The target is an SCP2 domain-containing protein from Euteleostomi.

Target sequence: MRRSAAGHRRSDSLGAGRDDAVRSQTGGLQSDLVFAEIGRRIRDAGQELVKKVNAVFGWEISRDGRTVREWTMDLKTGGGSLRSGASKADVIFTVSDEDFMEVVKGKLNPQKAFFSGKLKVRGNIMLSQKLEAVLKDYAKL

Starting nanobody, numbered sequentially along its chain: EVQLVESGGGLVQAGGSLRLSCVASGITLEGNVNAWYRQPPGNERDWVATIVMEATAYADSVKGRFTVSRDNAKNTLYLQMNSLEPEDTATYYCWDSGENIWGQGTLVTVSS

This is the structural model for those sequences.
């Protein structure tokens, strides 16, 4: 499921000042850019990720208490893939767009997010140990 | 059958424009991450542009000249290429994250 929103395009650069400040009104999620970069990593090195992770991750990204994005990140079969929507997964993470970005930026520890209820985990919770492998190198987004 | 089919390539003079299309069948592009890549003759495939939802991103070499867009009703990804330079000569490929697949490519040749 995708939230219908106006098409304010965002180029993520330090020079994009005031457009960044109003981007939330146009419906794009900040996490969309992180998932785009994860998609590129899957394209470039998916078999390596599949070997390391060997699992299917589901993501439910929320805004205002409602899920507005669902992703199925298959790091178990073939060279991996990233699909919009919900599908069978070994573990499902539910987190707000804002908290997801804090985790990615290294400002919110995933274990603390879990214990505080900001990150909900369903399914095989031991797979949370592999979150760093999936999310590393995106802090500079 | 899952397929991405690029079209719209051809020979164009420097300064000209071309619009590339990528029609998907067997998959829905809306919501996924889609991208254009290009492979110059004798070189590696390079990233050109990405679209996810309404967000776009571009390689520095094409910013301001190329625009990626998606028509969800037609299940088609586009690349509008303006102010073409000989260095833009390449086979252009579209890519979809949902199946992690490529199209067969469309050749763009920019003559000086």
């Amino acid at each position: 499921m995708r939230r219908s929103a106006a098409g304010h395009r965002r180029s993520d650069s330090l020079g994009a000042g005031r457009d960044d400040a109003v981007r939330s009104q146009t419906g794009g999620l900040q996490s969309d850019l992180v998932f785009a970069e994860i998609g590129r990593r899957i394209r470039d090195a998916g078999q390596e990720l599949v070997k390391k992770v060997n699992a299917v991750f589901g993501w439910e990204i929320s805004r205002d208490g409602r899920t507005v994005r669902e992703w199925t990140m298959d790091l178990k079969t073939g060279g991996g893939s990233l699909r919009s929507g919900a599908s069978k997964a070994d573990v499902i993470f539910t987190v707000s767009d804002e908290d997801f970005m804090e985790v990615v930026k290294g400002k919110l520890n995933p274990q603390k997010a879990f214990f505080s209820g900001k990150l909900k985990v369903r399914g095989n919770i031991m797979l949370s140990q592999k979150l760093e492998a999936v999310l590393k190198d995106y802090a500079k987004l | 059958e899952v397929q991405l089919v690029e079209s719209g390539g051809g020979l164009v003079q420097a300064g000209g424009s071309l619009r590339l299309s990528c029609v998907a069948s067997g998959i829905t592009l809306e919501g996924n991450v889609n991208a254009w890549y290009r492979q110059p003759p004798g070189n590696e495939r390079d990233w050109v542009a990405t679209i996810v939802m309404e967000a776009t991103a571009y390689a520095d070499s094409v910013k301001g000249r190329f625009t990626v867009s998606r028509d969800n009703a037609k299940n088609t990804l586009y690349l509008q290429m303006n102010s073409l330079e000989p260095e833009d000569t390449a086979t252009y490929y579209c890519w979809d994250s949902g199946e992690n697949i490529w199209g067969q490519g469309t050749l763009v040749t920019v003559s000086s």

Every structure here is computed, and each change in binding reflects how a prediction rates the interface, not a measurement.

Q: What does M53I do in the nanobody's CDR2, where Met53 rests against target Arg69?

A: It is predicted to be tolerated, and the starting sequence remains the working design. The pose shifts, but Ile53 still lies against Arg69, so either hydrophobic side chain seems able to supply this contact.

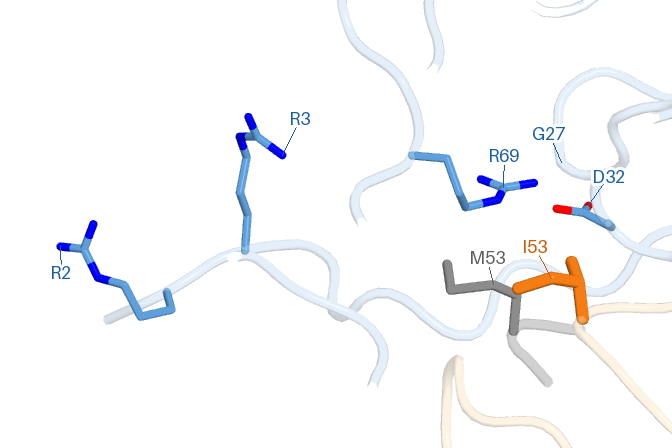
M53I near target Asp32 and Arg69, with the old side chain gray, the new one orange and target residues blue. Here and below, any dashes link polar atoms that lie close in one sampled model; the text counts only contacts that most of the models share.

Q: What about G31S with E54K? Gly31 in CDR1 grazes target Trp71 and Ser84, while Glu54 in CDR2 brushes target Thr26.

A: The mutant scores below the working design and is dropped. The pose moves, yet both positions keep the same faint contacts. Reversing a charge near an arginine-rich surface may be unfavorable, though the two substitutions cannot be separated.

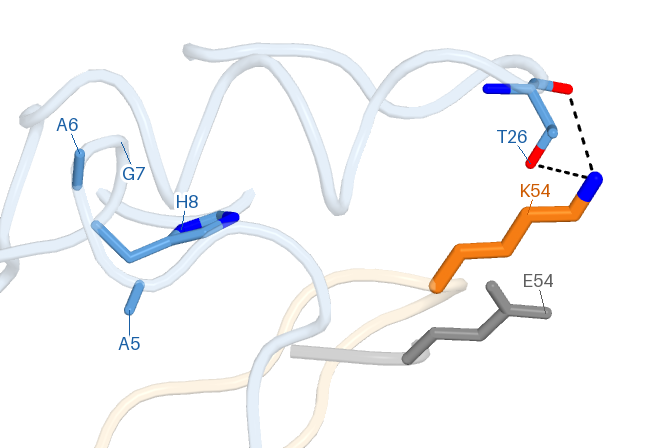
E54K with target Thr26 and Ala5 through His8.

Q: How does G31K fare alongside V52G? Gly31 skims the target, and Val52 in CDR2 sits against target Asp32 and Trp71.

A: This pair is predicted to be severely damaging, leaving no reliable docked arrangement. Stripping away valine's hydrophobic contact could be responsible, as could introducing a long, charged lysine.

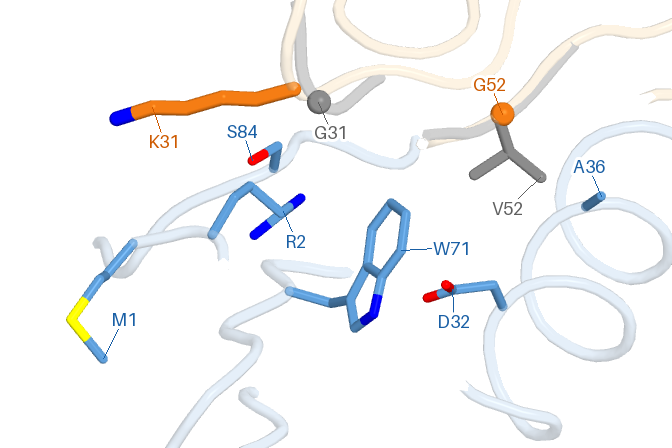
V52G and G31K laid onto the earlier pose, near target Asp32, Ala36, Trp71 and Ser84.

Q: What happens with T50V and S97R? Thr50 in CDR2 lightly touches target Ala36 and Arg40. Ser97 in CDR3 nestles against target Leu82 and hydrogen-bonds to its backbone.

A: The mutant scores far below the working design and cannot be placed with confidence. Arginine may be too large for serine's snug position along the target strand, but T50V could contribute too.

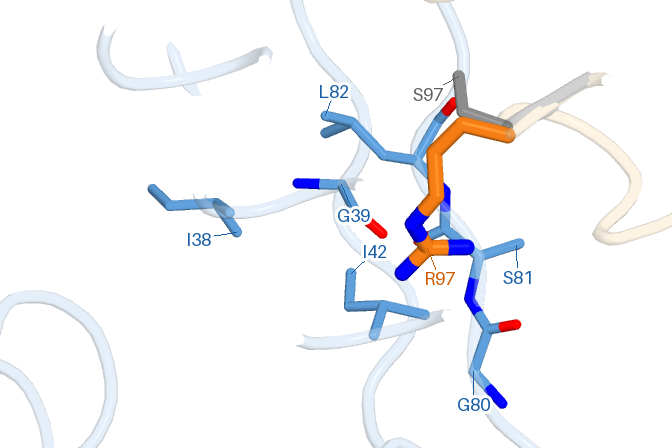
S97R laid onto the earlier pose, among target Ile38, Ile42 and Leu82.

Q: Asn32 in CDR1 hydrogen-bonds to the backbone of target Ser84. What does N32G do?

A: Predicted binding falls sharply, and no dependable pose emerges. Glycine removes the amide and loosens the loop, which suggests that Asn32 helps anchor CDR1.

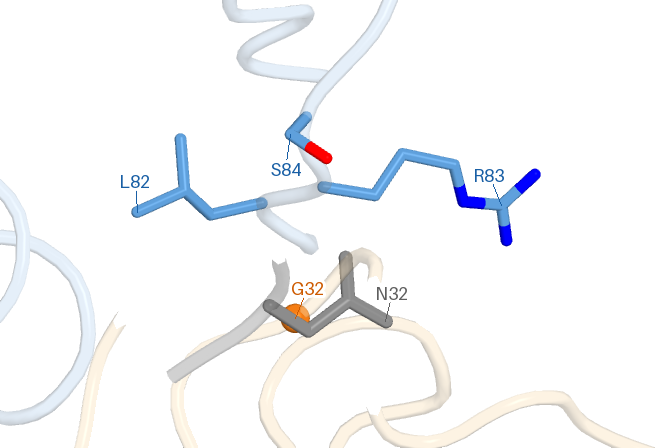
N32G beside target Leu82, Arg83 and Ser84.

Q: And G31N with Y58W? Gly31 sits loosely by target Trp71 and Ser84, and Tyr58 in CDR2 has no consistent target contact.

A: The pair is predicted to be advantageous and becomes the working design. Asn31 only grazes the same residues, and Trp58 finds no steady partner. The pose shifts, however, bringing binder Val52 against target Ala36, and binder Met53 against target Asp32 and Trp71. The benefit may come from this reseating of CDR2, with neither substitution clearly responsible.

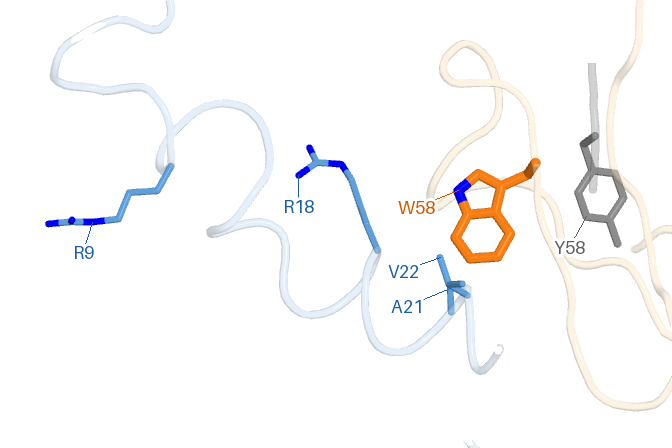
Y58W with target Arg18, Ala21 and Val22.

Q: What does N32G do in this new background, where Asn32 still bonds to target Ser84?

A: Again the mutant scores far below the working design. Gly32 just brushes target Leu82. Binder Asn31 picks up hydrogen bonds to Ser84 through its backbone, and framework Trp47 meets target Arg40, but these apparently cannot replace the Asn32 side chain.

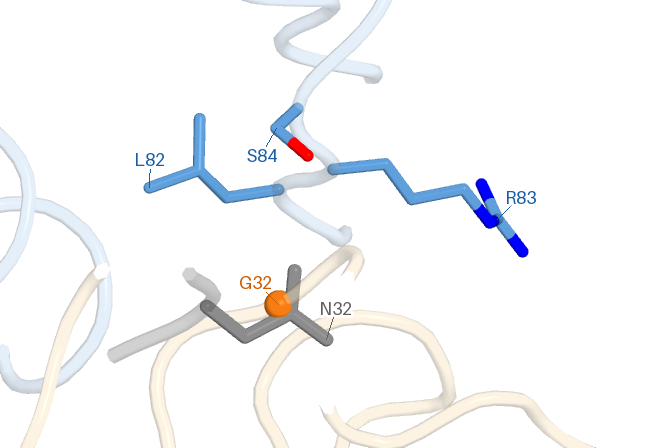
N32G in the updated design, with target Leu82, Arg83 and Ser84.

Q: Binder Asn31 makes only glancing contact with target Trp71 and Ser84. How does N31S fare?

A: It is predicted to be strongly damaging. Ser31 has the same light contacts, and binder Trp47 gains one with target Arg40, so the contacts do not explain the loss. Asparagine might favor a useful loop shape.

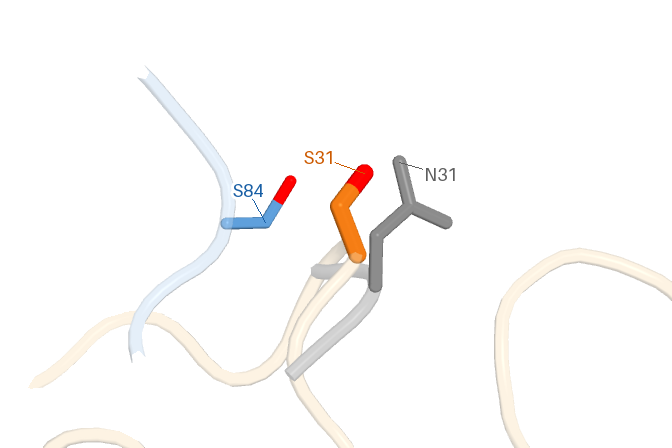
N31S next to target Ser84.

Q: Glu99 in CDR3 forms a salt bridge with target Arg83. What comes of E99D?

A: This mutant scores below the working design. Asp99 keeps the bridge, and binder Glu54 adds a hydrogen bond to the backbone of target Gly28. Glutamate's extra carbon may allow better geometry, although the contacts alone show no reason for the drop.

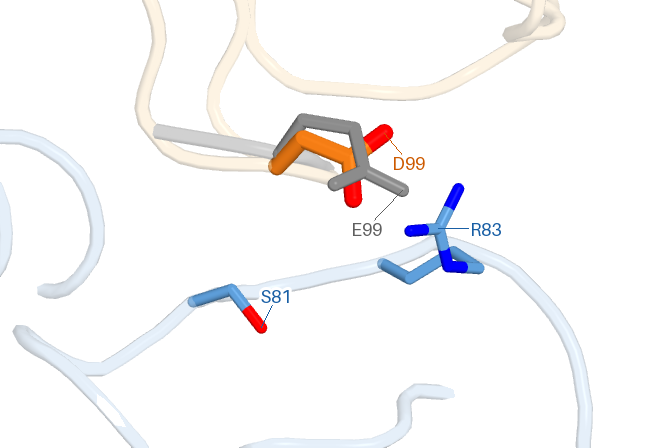
E99D with target Ser81 and Arg83, the old binder laid onto the new pose.

Q: Binder Met53 now lies against target Asp32, Arg69 and Trp71. What is the effect of M53L?

A: The substitution is predicted to be highly damaging, and the docking becomes uncertain. Since isoleucine was tolerated in the starting design, the trouble may be leucine's particular shape in this pose.

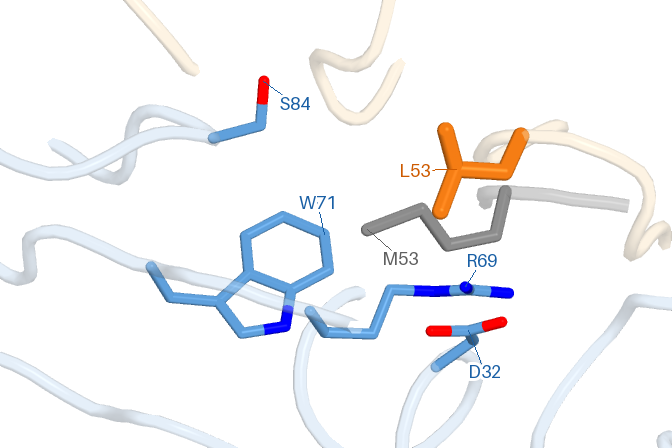
M53L among target Asp32, Arg69, Trp71 and Ser84.

Q: What about M53F, replacing the same methionine against the same target residues?

A: It scores above the working design and takes its place. Phe53 keeps those contacts and also reaches target Ser84. A flat aromatic ring plausibly fits against arginine and tryptophan better than the aliphatic side chains tried here.

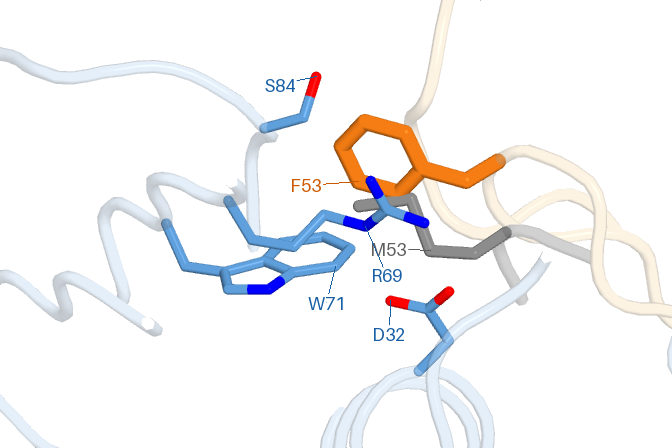
M53F among target Asp32, Arg69, Trp71 and Ser84.

Q: How do V52F and W58Y fare together? Binder Val52 contacts target Asp32 and Trp71, while binder Trp58 now skims target Arg23 and Ser24.

A: The mutant lands far below the working design, without a trustworthy pose. A second ring beside Phe53 may overcrowd the site, but the return to tyrosine at 58 could also matter.

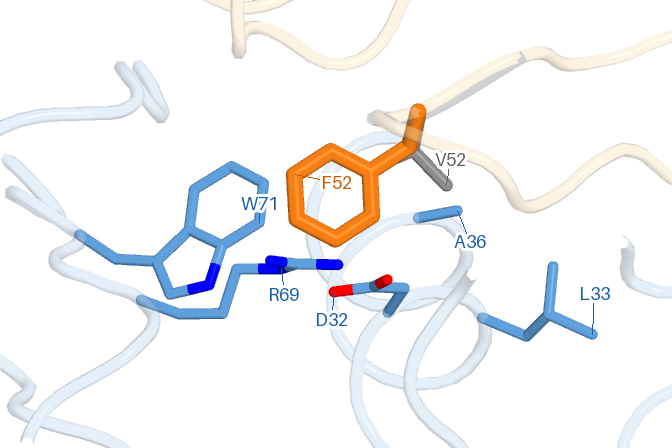
V52F laid onto the earlier pose, near target Asp32, Ala36 and Trp71.

Q: Ala57 in CDR2 just reaches target Leu33. What does A57L do?

A: It is predicted to be advantageous and is carried into the working design. Leu57 settles against Leu33, probably burying hydrophobic surface on the target helix that alanine was too short to cover.

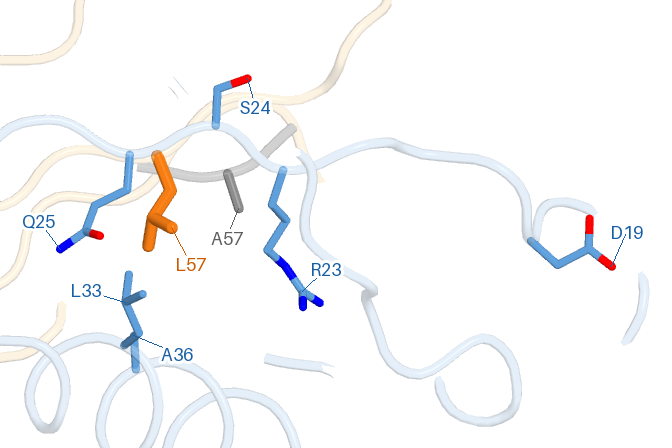
A57L with target Gln25, Leu33 and Ala36.

Q: What follows from N31L with L57S? Binder Asn31 grazes target Trp71 and Ser84, and binder Leu57 rests on target Leu33.

A: Together they score far below the working design. In a shifted pose, Ser57 only brushes target Ala6 and Leu33, while Leu31 hydrogen-bonds to Ser84 through its backbone. Binder Ala55 and Trp95 gain contacts with target Leu33 and Arg40, respectively. However, binder Asn32 loses its bond to Ser84, Phe53 leaves target Asp32, and Glu54 leaves target Gly28. Those losses probably outweigh the gains, whichever substitution drives them.

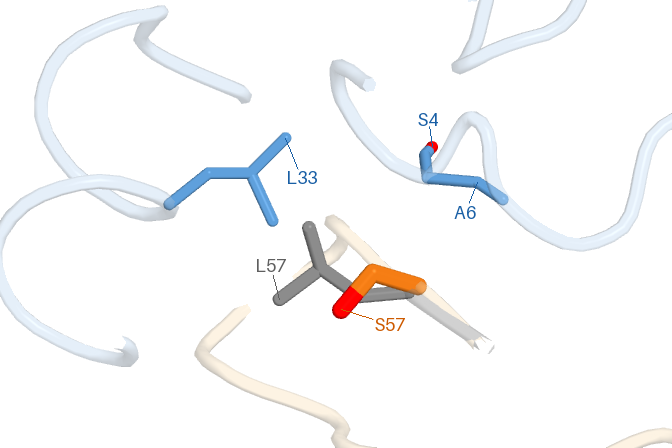
L57S with target Ala6 and Leu33, the old binder laid onto the new pose.

Q: What about E54Q with G98I? Binder Glu54 now lies against target Gly27 and Gly28 and forms a salt bridge with Arg69. Gly98 in CDR3 uses its backbone to hydrogen-bond with target Leu82 and Arg83.

A: The combination is predicted to be very damaging, and the model finds no convincing placement. Glutamine lacks the charge for a salt bridge, and branched isoleucine could distort the backbone pairing. Either might account for the result.

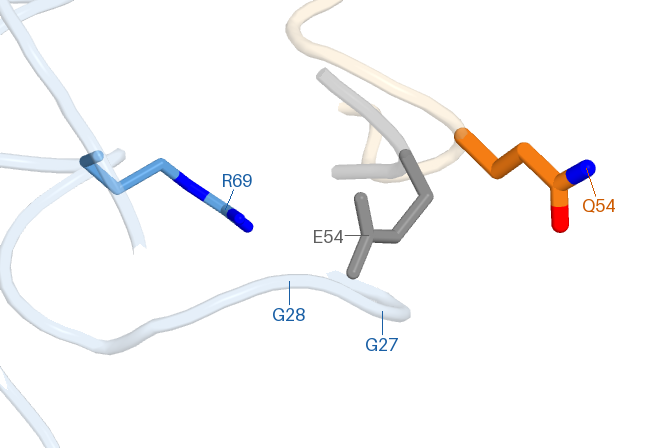
E54Q laid onto the earlier pose, near target Gly27, Gly28 and Arg69.

Q: Thr56 in CDR2 lightly touches target Ser24 and Gln25. What does T56V do?

A: It scores about level with the working design and is not adopted. Val56 keeps the faint contacts, though binder Glu54 slips away from target Gly28. The threonine hydroxyl seems to contribute little.

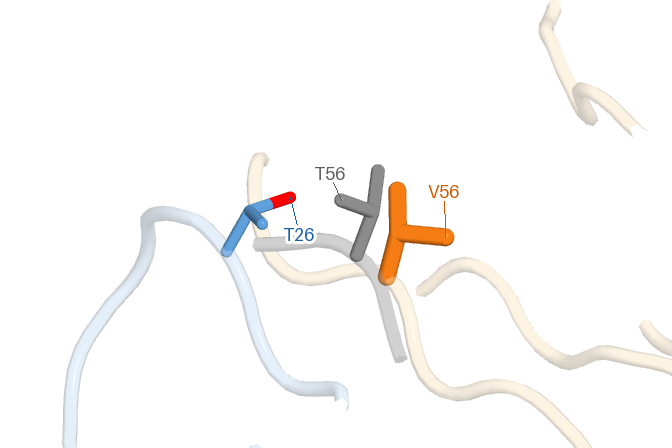
T56V near target Thr26.

The best design overall carries G31N, M53F, A57L and Y58W. It scores far above the starting nanobody, and its interface is predicted with confidence.

Final sequence: EVQLVESGGGLVQAGGSLRLSCVASGITLENNVNAWYRQPPGNERDWVATIVFEATLWADSVKGRFTVSRDNAKNTLYLQMNSLEPEDTATYYCWDSGENIWGQGTLVTVSS

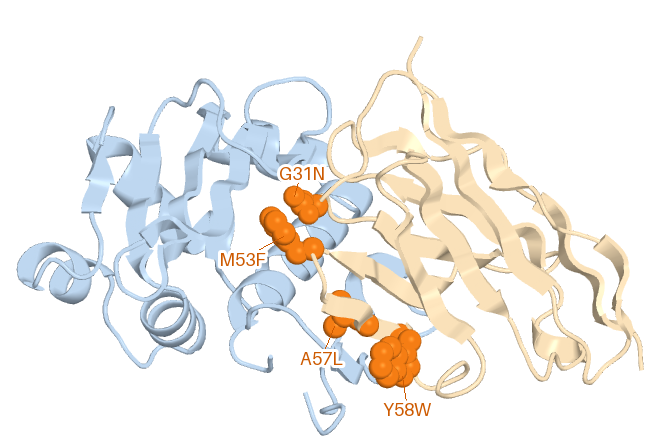
The final complex, with the target pale blue, the binder pale orange and the substituted side chains as orange spheres.

The predictions favor a binder that hydrogen-bonds along the target's Gly79 to Ser84 stretch. Binder Asn32 holds the Ser84 backbone, Ser97 and Gly98 pair with Leu82, and Asn100 reaches Gly79 and Gly80. Glutamate suits position 99, opposite target Arg83, and Glu54 offers a similar charge partner for target Arg69. Asparagine is preferred to serine at binder position 31, for unclear reasons.

Beside that strand, the modelled interface rewards well-fitted hydrophobic side chains: compact Val33 and Val52 by target Trp71, aromatic Phe53 against target Arg69 and Trp71, and Leu57 on target Leu33. Binder Trp58 ends up against target Gln25, though its own contribution is unresolved. Binder Tyr37, Trp95 and Trp102 surround target Arg43 and were never varied.

The clearest things to avoid, according to the predictions, are glycine at binder position 32, serine at 31, leucine at 53 and aspartate at 99. Bulky residues at 97 or 98, a much larger or smaller one at 52, and loss of the negative charge at 54 also look risky, though each was tried only alongside another substitution.